The binder, a nanobody, covers a mostly helical surface of thioredoxin from the rust fungus Puccinia, where nonpolar side chains lie among polar and charged ones. Every structure and every effect on binding described here is a computed prediction rather than a measurement.

Target sequence: MRYNGLQQAFPSVSLENKPIVIEFWAAWCASCKHIGPTFEGLSDQWSHKLTFVLVDVDDKAFGFEFSRGHGVRAMPTFQIIVDGVKVSELVGADQEKLVRWLLDCFRV

Starting nanobody: QVQLQESGGGLVQAGGSLRLSCAASGSDVSKRHITWYRQAPGKQREWVATMLPEPDTAYASSVEGRFTLSRDNAKNTVYLQMNSLKPEDTAVYYCNLWDGGTDYWGQGTQVTVSS

Co-folded model of the target and the binder:
């Protein structure tokens, strides 16, 4: 599945030839608030390795349709996109799992 | 085989400092992901900090600015310098080495911060 619409909504994403990490979140999601500091901290520290993107699943301009069209059914959901293709997905707000899941993407 | 030994834990007053060591054998720490985790009684294990082979680092928000990773390649050891310690930092600290396929864990070292 390709995520070409992401470039239109987030133009700066297409300027960096790096894997994209997407967090799908919602304001009503308590688990998303729990994991938020971890995701934000990683984005501040590893933005030179990965492009981090937040998608609000209730955003009517983009996020709602984007999330539904790409099979997001639970919050939070994380996806890794490489060259326009989803290569990995993690569902849930477990900090250790999120960090380990991201580290697996740095193999090779 | 790969073995990890943590050391440097102990009892310290709030505001104090400790330096944890993760000494590895059987794998080159300069070419692996080295991660510190910690676990307090009754809580889930939580991520603390990671060092990548390029000495690129990331820290959990709860410790950023207070904890610093460093590496001594000659001793095949990674250090976690912990400054401005708080009672909330009390936990068993574990070192993890990931070689791209397998996780290796040390036995842990206890850190206790008294108020």
């Amino acid at each position: 599945m390709r995520y070409n619409g992401l470039q239109q909504a987030f133009p700066s994403v297409s300027l960096e030839n790096k894997p994209i990490v997407i967090e799908f979140w919602a304001a009503w999601c308590a688990s998303c608030k729990h994991i938020g500091p971890t995701f934000e901290g990683l984005s501040d520290q590893w933005s030179h390795k990965l492009t981090f993107v937040l998608v609000d699943v209730d955003d009517k301009a983009f996020g709602f349709e984007f999330s539904r069209g790409h099979g997001v059914r639970a919050m939070p959901t994380f996806q890794i996109i490489v060259d326009g293709v989803k290569v990995s997905e993690l569902v849930g707000a477990d900090q250790e799992k999120l960090v380990r899941w991201l580290l697996d993407c740095f193999r090779v | 085989q790969v073995q990890l030994q943590e050391s440097g834990g102990g009892l310290v007053q709030a505001g104090g400092s400790l330096r944890l060591s993760c000494a590895a054998s059987g794998s080159d720490v300069s070419k692996r992901h080295i991660t510190w985790y910690r676990q307090a009684p009754g809580k889930q294990r939580e991520w603390v900090a990671t060092m990548l082979p390029e000495p690129d680092t990331a820290y959990a928000s709860s410790v950023e600015g207070r904890f610093t990773l460093s590496r001594d390649n000659a001793k095949n050891t990674v250090y976690l310098q912990m400054n401005s310690l708080k009672p909330e930092d009390t936990a068993v600290y574990y070192c993890n080495l990931w070689d791209g396929g397998t996780d290796y864990w040390g036995q842990g070292t206890q850190v206790t911060v008294s108020s």

Residues are numbered sequentially along each chain, not by an antibody scheme. The covered surface includes the target's nonpolar Trp46, Val99, Leu103 and Phe106, basic Lys49, Arg100 and Arg107, and acidic Glu96 and Asp104. Each step makes one mutation in the best design so far.

## Step 1: Thr57

After threonine 57 to aspartate in CDR2, the binder is predicted to show a large loss in affinity relative to the starting design. Thr57 only grazes the target's Gln45 and Trp46, and the mutant cannot be placed reliably. Such light contact does little to explain the loss. Thr57 stays.

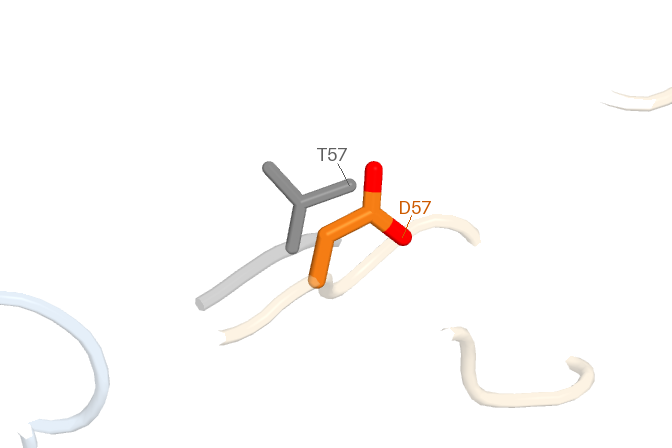
Threonine 57 to aspartate, with the old side chain gray and the new one orange; target residues, blue in close-ups, are too distant to appear here. These views use one predicted model apiece and draw its polar contacts as dashes; some don't hold up in repeat predictions, and the text doesn't count them.

## Step 2: Leu52

With leucine 52 to serine in CDR2, the nanobody is expected to bind worse. Leu52 rests against the target's Trp46, Lys49 and Phe106, while the serine version has no dependable pose. A small polar side chain probably leaves this largely nonpolar patch uncovered. Leucine is kept.

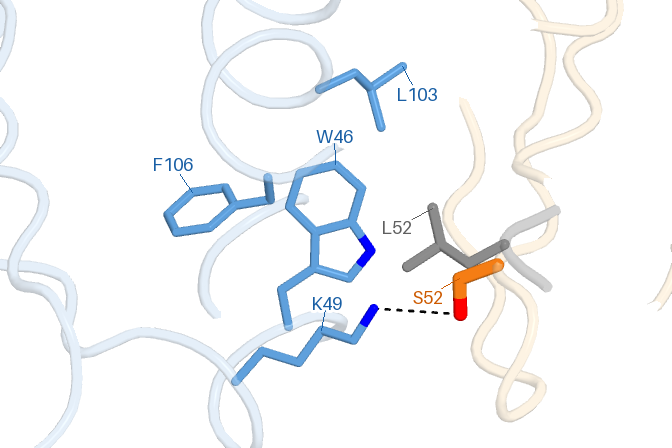
Leucine 52 to serine, beside the target's Trp46, Lys49, Leu103 and Phe106.

## Step 3: His33

Histidine 33 to phenylalanine in CDR1 renders the binder far more potent in predicted binding. His33 lies against the target's Leu103 and Phe106. Phe33 keeps both and adds the target's Arg107, while the binder's Glu64 gains contact with the target's Gln45. A larger, nonpolar ring likely suits these hydrophobic neighbours better than a polar imidazole. Phe33 is carried forward.

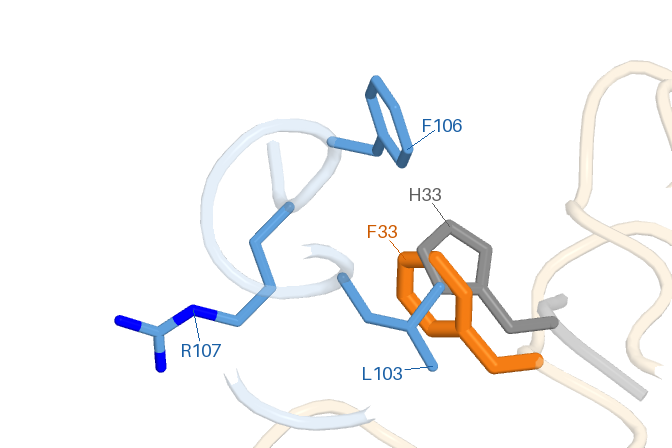
Histidine 33 to phenylalanine, with the target's Leu103, Phe106 and Arg107.

## Step 4: Thr102

After threonine 102 to glycine in CDR3, computed affinity falls far below that of the best design so far. Neither residue holds a steady contact with the target. Elsewhere, the binder's Trp47 picks up the target's Thr38, and its Glu64 leaves the target's Gln45. These shifts offer no clear explanation, though glycine may loosen the loop. Thr102 stays.

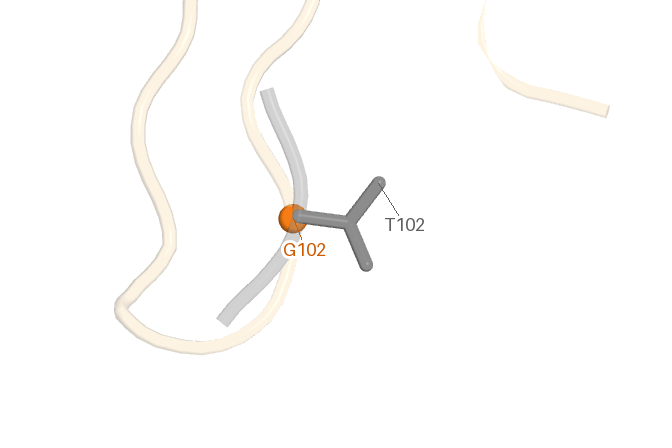
Threonine 102 to glycine, with no target residue near enough to draw.

## Step 5: Trp98

With tryptophan 98 to arginine in CDR3, the nanobody is predicted to bind worse. In the best design so far, Trp98 leans on the target's Arg100 and Leu103. Arginine forms a salt bridge with the target's Asp104 and a hydrogen bond to the backbone of Arg100, but sits near that residue's positive charge. The binder's Gly100 and Glu64 also lose their contacts, although its Thr50 gains the target's Trp46. Repulsion and lost packing may outweigh the new bonds, and tryptophan is retained.

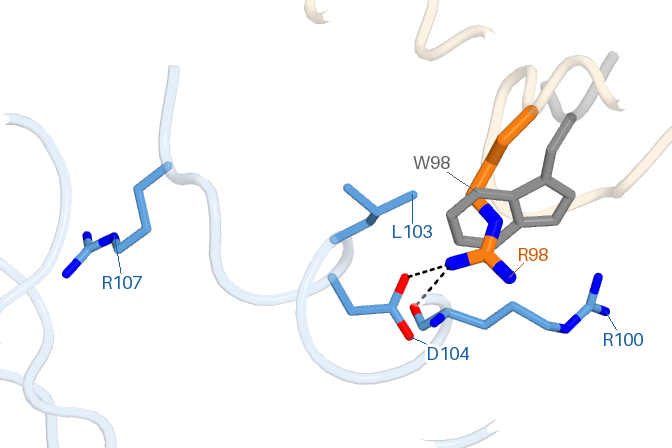
Tryptophan 98 to arginine, among the target's Arg100, Leu103, Asp104 and Arg107.

## Step 6: Asn96

Asparagine 96 to serine in CDR3 makes modelled binding far weaker. Asn96 merely brushes the target's Arg100, and the mutant's placement is uncertain. The contacts leave this unexplained; perhaps asparagine supports the loop's shape. The mutation is dropped.

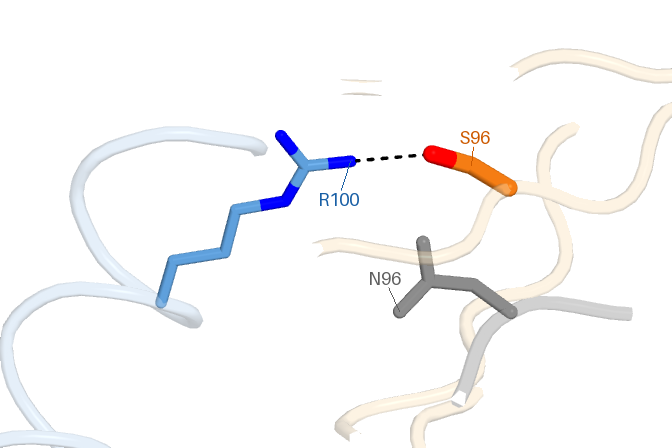
Asparagine 96 to serine, near the target's Arg100.

## Step 7: Trp98

After tryptophan 98 to leucine, the binder shows a large predicted loss in affinity. The indole ring covers the target's Arg100 and Leu103, whereas leucine yields no trustworthy complex. Together with step 5, this suggests that the site favors a broad, flat ring and that hydrophobicity alone is insufficient. Trp98 stays.

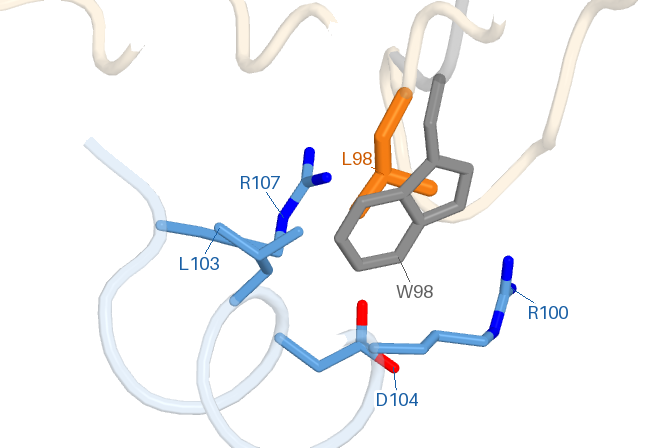
Tryptophan 98 to leucine, with the target's Arg100, Leu103, Asp104 and Arg107.

## Step 8: Gly100

With glycine 100 to glutamine in CDR3, the nanobody is expected to bind much worse. Gly100 makes a backbone hydrogen bond to the target's Arg107, and the mutant finds no convincing fit. Glycine can adopt backbone angles that other residues resist, which this bond may require. It is kept.

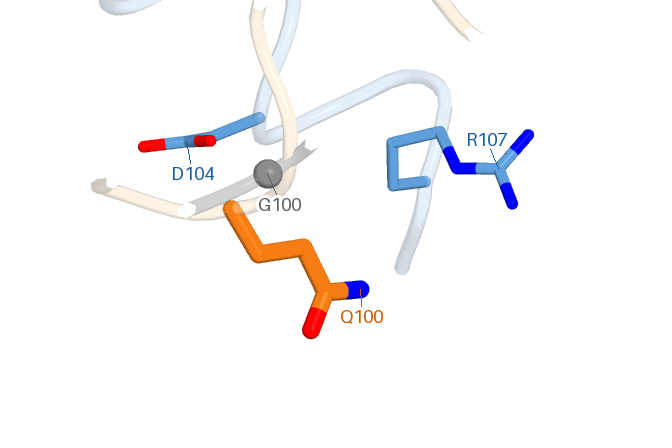
Glycine 100 to glutamine, beside the target's Asp104 and Arg107.

## Step 9: Phe33

Phenylalanine 33 to glutamate renders the binder far less potent in the prediction. The ring contacts the target's Leu103, Phe106 and Arg107; with glutamate, no reliable arrangement emerges. Burying a charge against nonpolar residues probably costs more than any attraction to Arg107 repays. Phe33 remains.

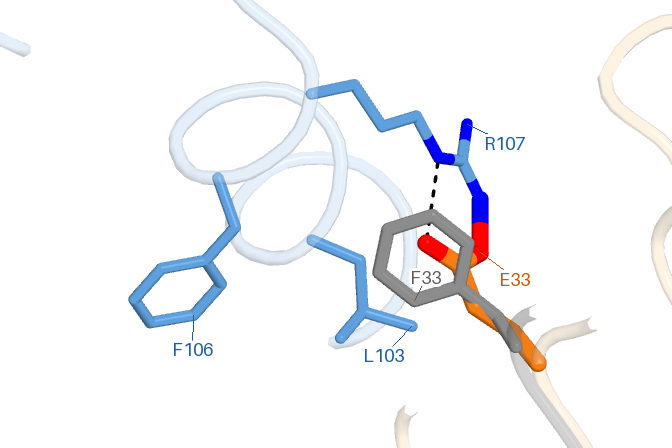
Phenylalanine 33 to glutamate, facing the target's Leu103, Phe106 and Arg107.

## Step 10: Gly100

After glycine 100 to arginine, predicted affinity drops steeply. Glycine's backbone bonds to the target's Arg107, but the arginine version cannot be positioned with confidence. As with glutamine, adding a side chain may distort the loop, and here like charges could also repel. Gly100 stays.

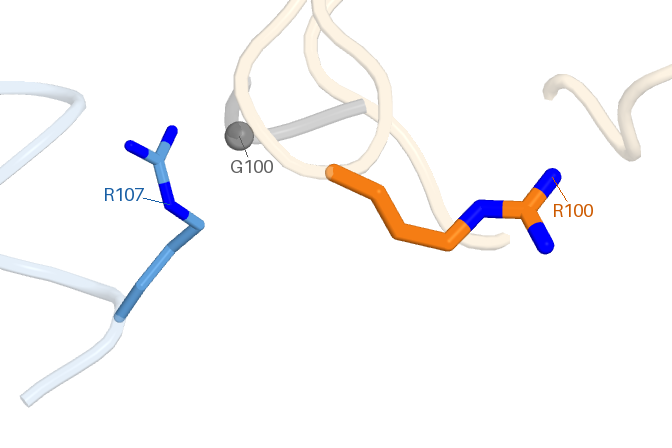
Glycine 100 to arginine, next to the target's Arg107.

## Step 11: Leu52

With leucine 52 to methionine, the nanobody is computed to bind far worse. Methionine keeps leucine's contacts with the target's Trp46, Lys49 and Phe106 and adds Leu103, while the binder's Ala58 loses the target's Gln45. Touching more residues need not mean fitting better: given the serine result too, leucine's compact, branched shape seems to matter. Leu52 is retained.

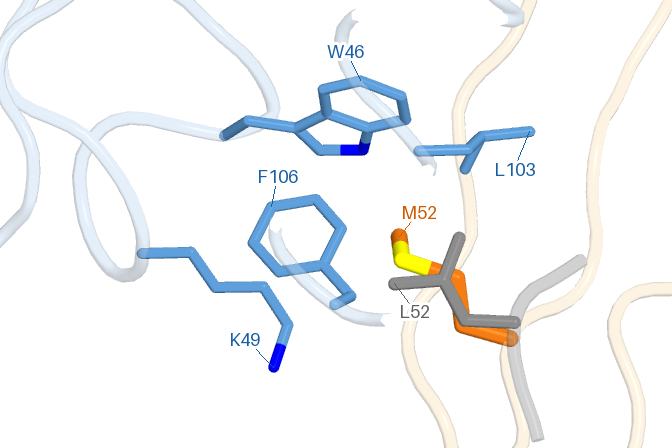
Leucine 52 to methionine, among the target's Trp46, Lys49, Leu103 and Phe106.

## Step 12: Ala58

Alanine 58 to valine in CDR2 leaves the binder much less potent in modelled binding. Alanine's methyl group nestles against the target's Gln45 and Trp46, and the valine mutant has no well-defined pose. There may be no room for a branched side chain. Ala58 stays.

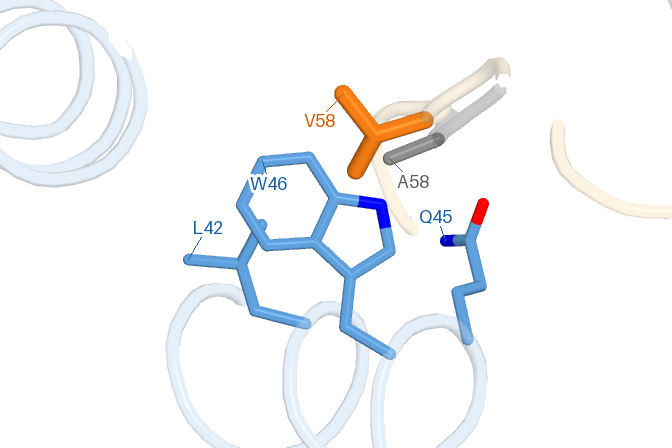
Alanine 58 to valine, with the target's Leu42, Gln45 and Trp46.

## Step 13: Phe33

After phenylalanine 33 to tyrosine, the binder is expected to show a large loss in affinity. Phenylalanine reaches the target's Leu103, Phe106 and Arg107, but tyrosine retains only Leu103. The hydroxyl probably displaces the ring, and histidine and glutamate likewise suggest that polar groups fit poorly here. Phenylalanine is kept.

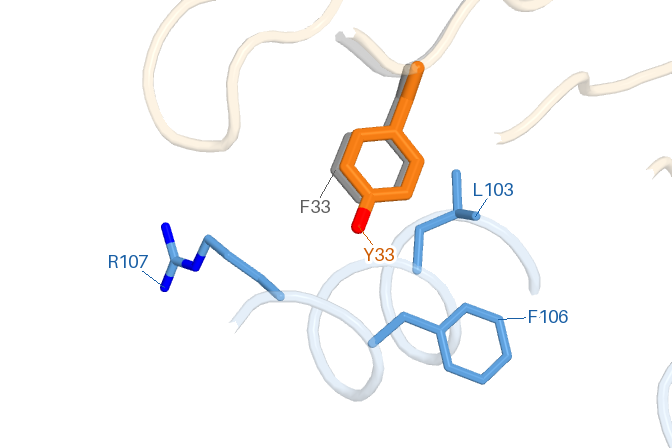
Phenylalanine 33 to tyrosine, beside the target's Leu103, Phe106 and Arg107.

## Step 14: Glu54

With glutamate 54 to aspartate in CDR2, the nanobody is predicted to bind better. Both residues form a salt bridge with the target's Lys49, so the contacts alone do not explain the gain. The shorter aspartate may give up less freedom of movement in making the same pair. Asp54 joins Phe33 in the best design so far.

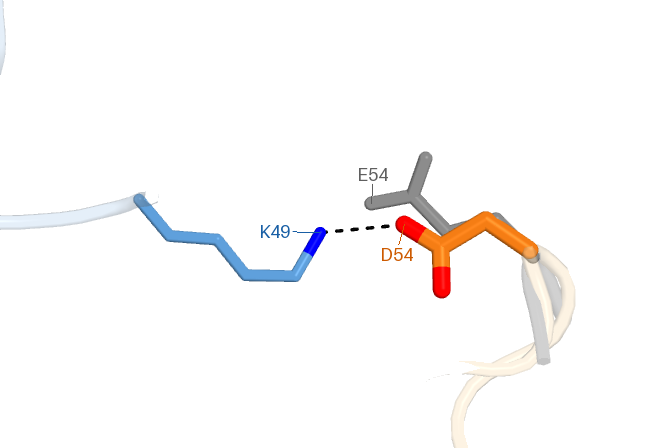
Glutamate 54 to aspartate, with the target's Lys49.

## Step 15: Asp56

Aspartate 56 to phenylalanine in CDR2 renders the binder far less potent in computed binding. Asp56 hydrogen-bonds to the target's His48 and lies against Lys49, forming a salt bridge with it. The mutant gives no credible complex, likely because a nonpolar ring can replace neither polar interaction. Asp56 stays.

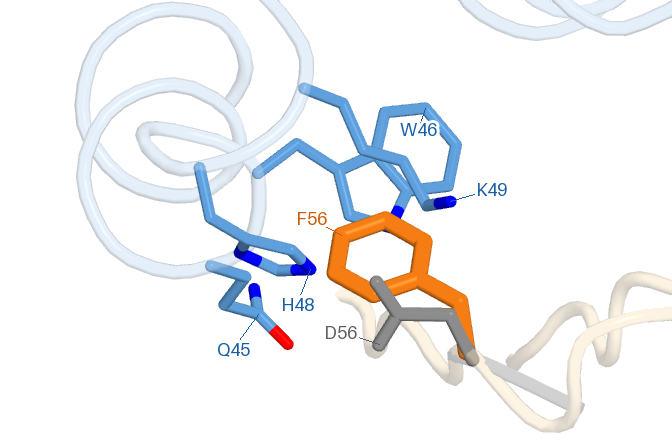
Aspartate 56 to phenylalanine, laid onto the earlier design's pose, with the target's Gln45, Trp46, His48 and Lys49.

## Step 16: Trp98

After tryptophan 98 to arginine, now alongside Asp54, the binder shows a predicted loss in affinity. Packing against the target's Arg100, Leu103 and Arg107 gives way to a salt bridge with Asp104 and a close approach to positive Arg100. The binder's Thr50 again gains the target's Trp46, and its Gly100 loses the bond to Arg107. The trade appears to be that of step 5, and Trp98 remains.

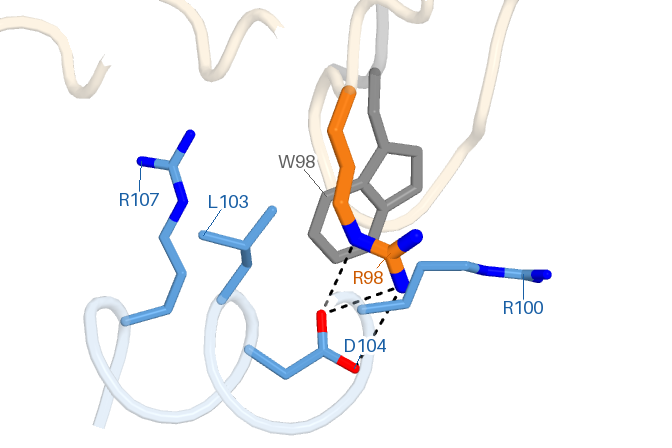
Tryptophan 98 to arginine, beside the target's Arg100, Leu103, Asp104 and Arg107.

## Step 17: Lys31

With lysine 31 to serine in CDR1, the nanobody is expected to bind about as well as the best design so far. Neither residue consistently touches the target, which plausibly explains the parity. The mutation is not carried forward.

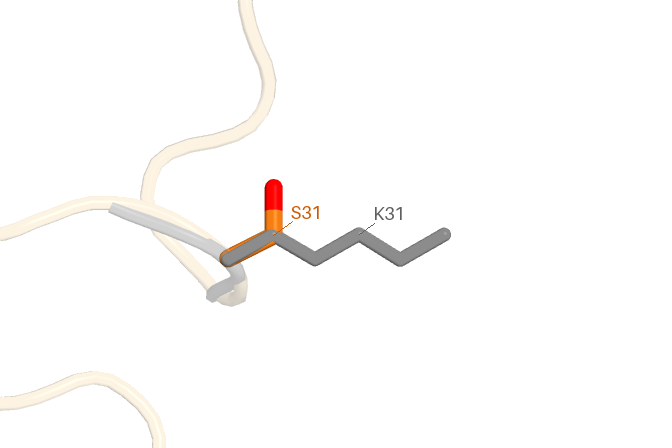
Lysine 31 to serine, with no target residue close enough to show.

## The resulting design

The best design overall carries histidine 33 to phenylalanine and glutamate 54 to aspartate. Its interface is modelled with confidence, and it is predicted to bind far better than the starting nanobody.

Final sequence: QVQLQESGGGLVQAGGSLRLSCAASGSDVSKRFITWYRQAPGKQREWVATMLPDPDTAYASSVEGRFTLSRDNAKNTVYLQMNSLKPEDTAVYYCNLWDGGTDYWGQGTQVTVSS

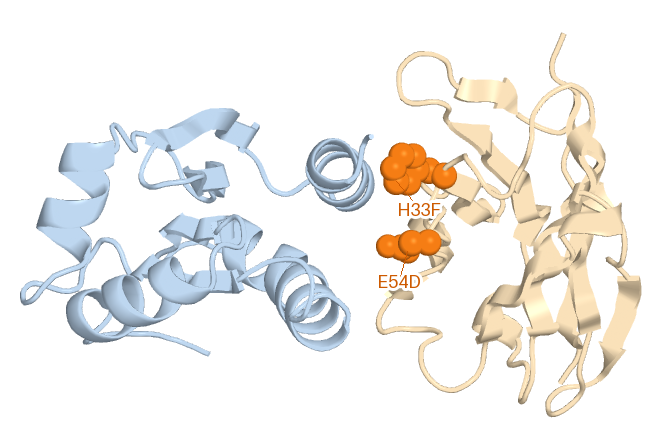
The whole final complex, with the target pale blue, the binder pale orange and the side chains that differ from the start as orange spheres.

The predictions favor closely fitted nonpolar side chains on the binder: Phe33 and Leu52 over the target's Leu103 and Phe106, a broad Trp98 against its Arg100, Leu103 and Arg107, and a small Ala58 beside its Gln45 and Trp46. They also favor short acidic side chains at binder positions 54 and 56, paired with the target's Lys49, and glycine at 100 for the backbone bond to its Arg107. The binder's Tyr37, Arg45, Trp47 and Asp103 contribute contacts too, but no step tests them.

The same predictions argue against polar groups at binder position 33, serine or methionine at 52, extra bulk at 58 or 100, and giving up the ring at 98 or the charge at 56. They also favor keeping the binder's Thr57, Asn96 and Thr102, where mutations are costly despite little or no contact with the target when tried.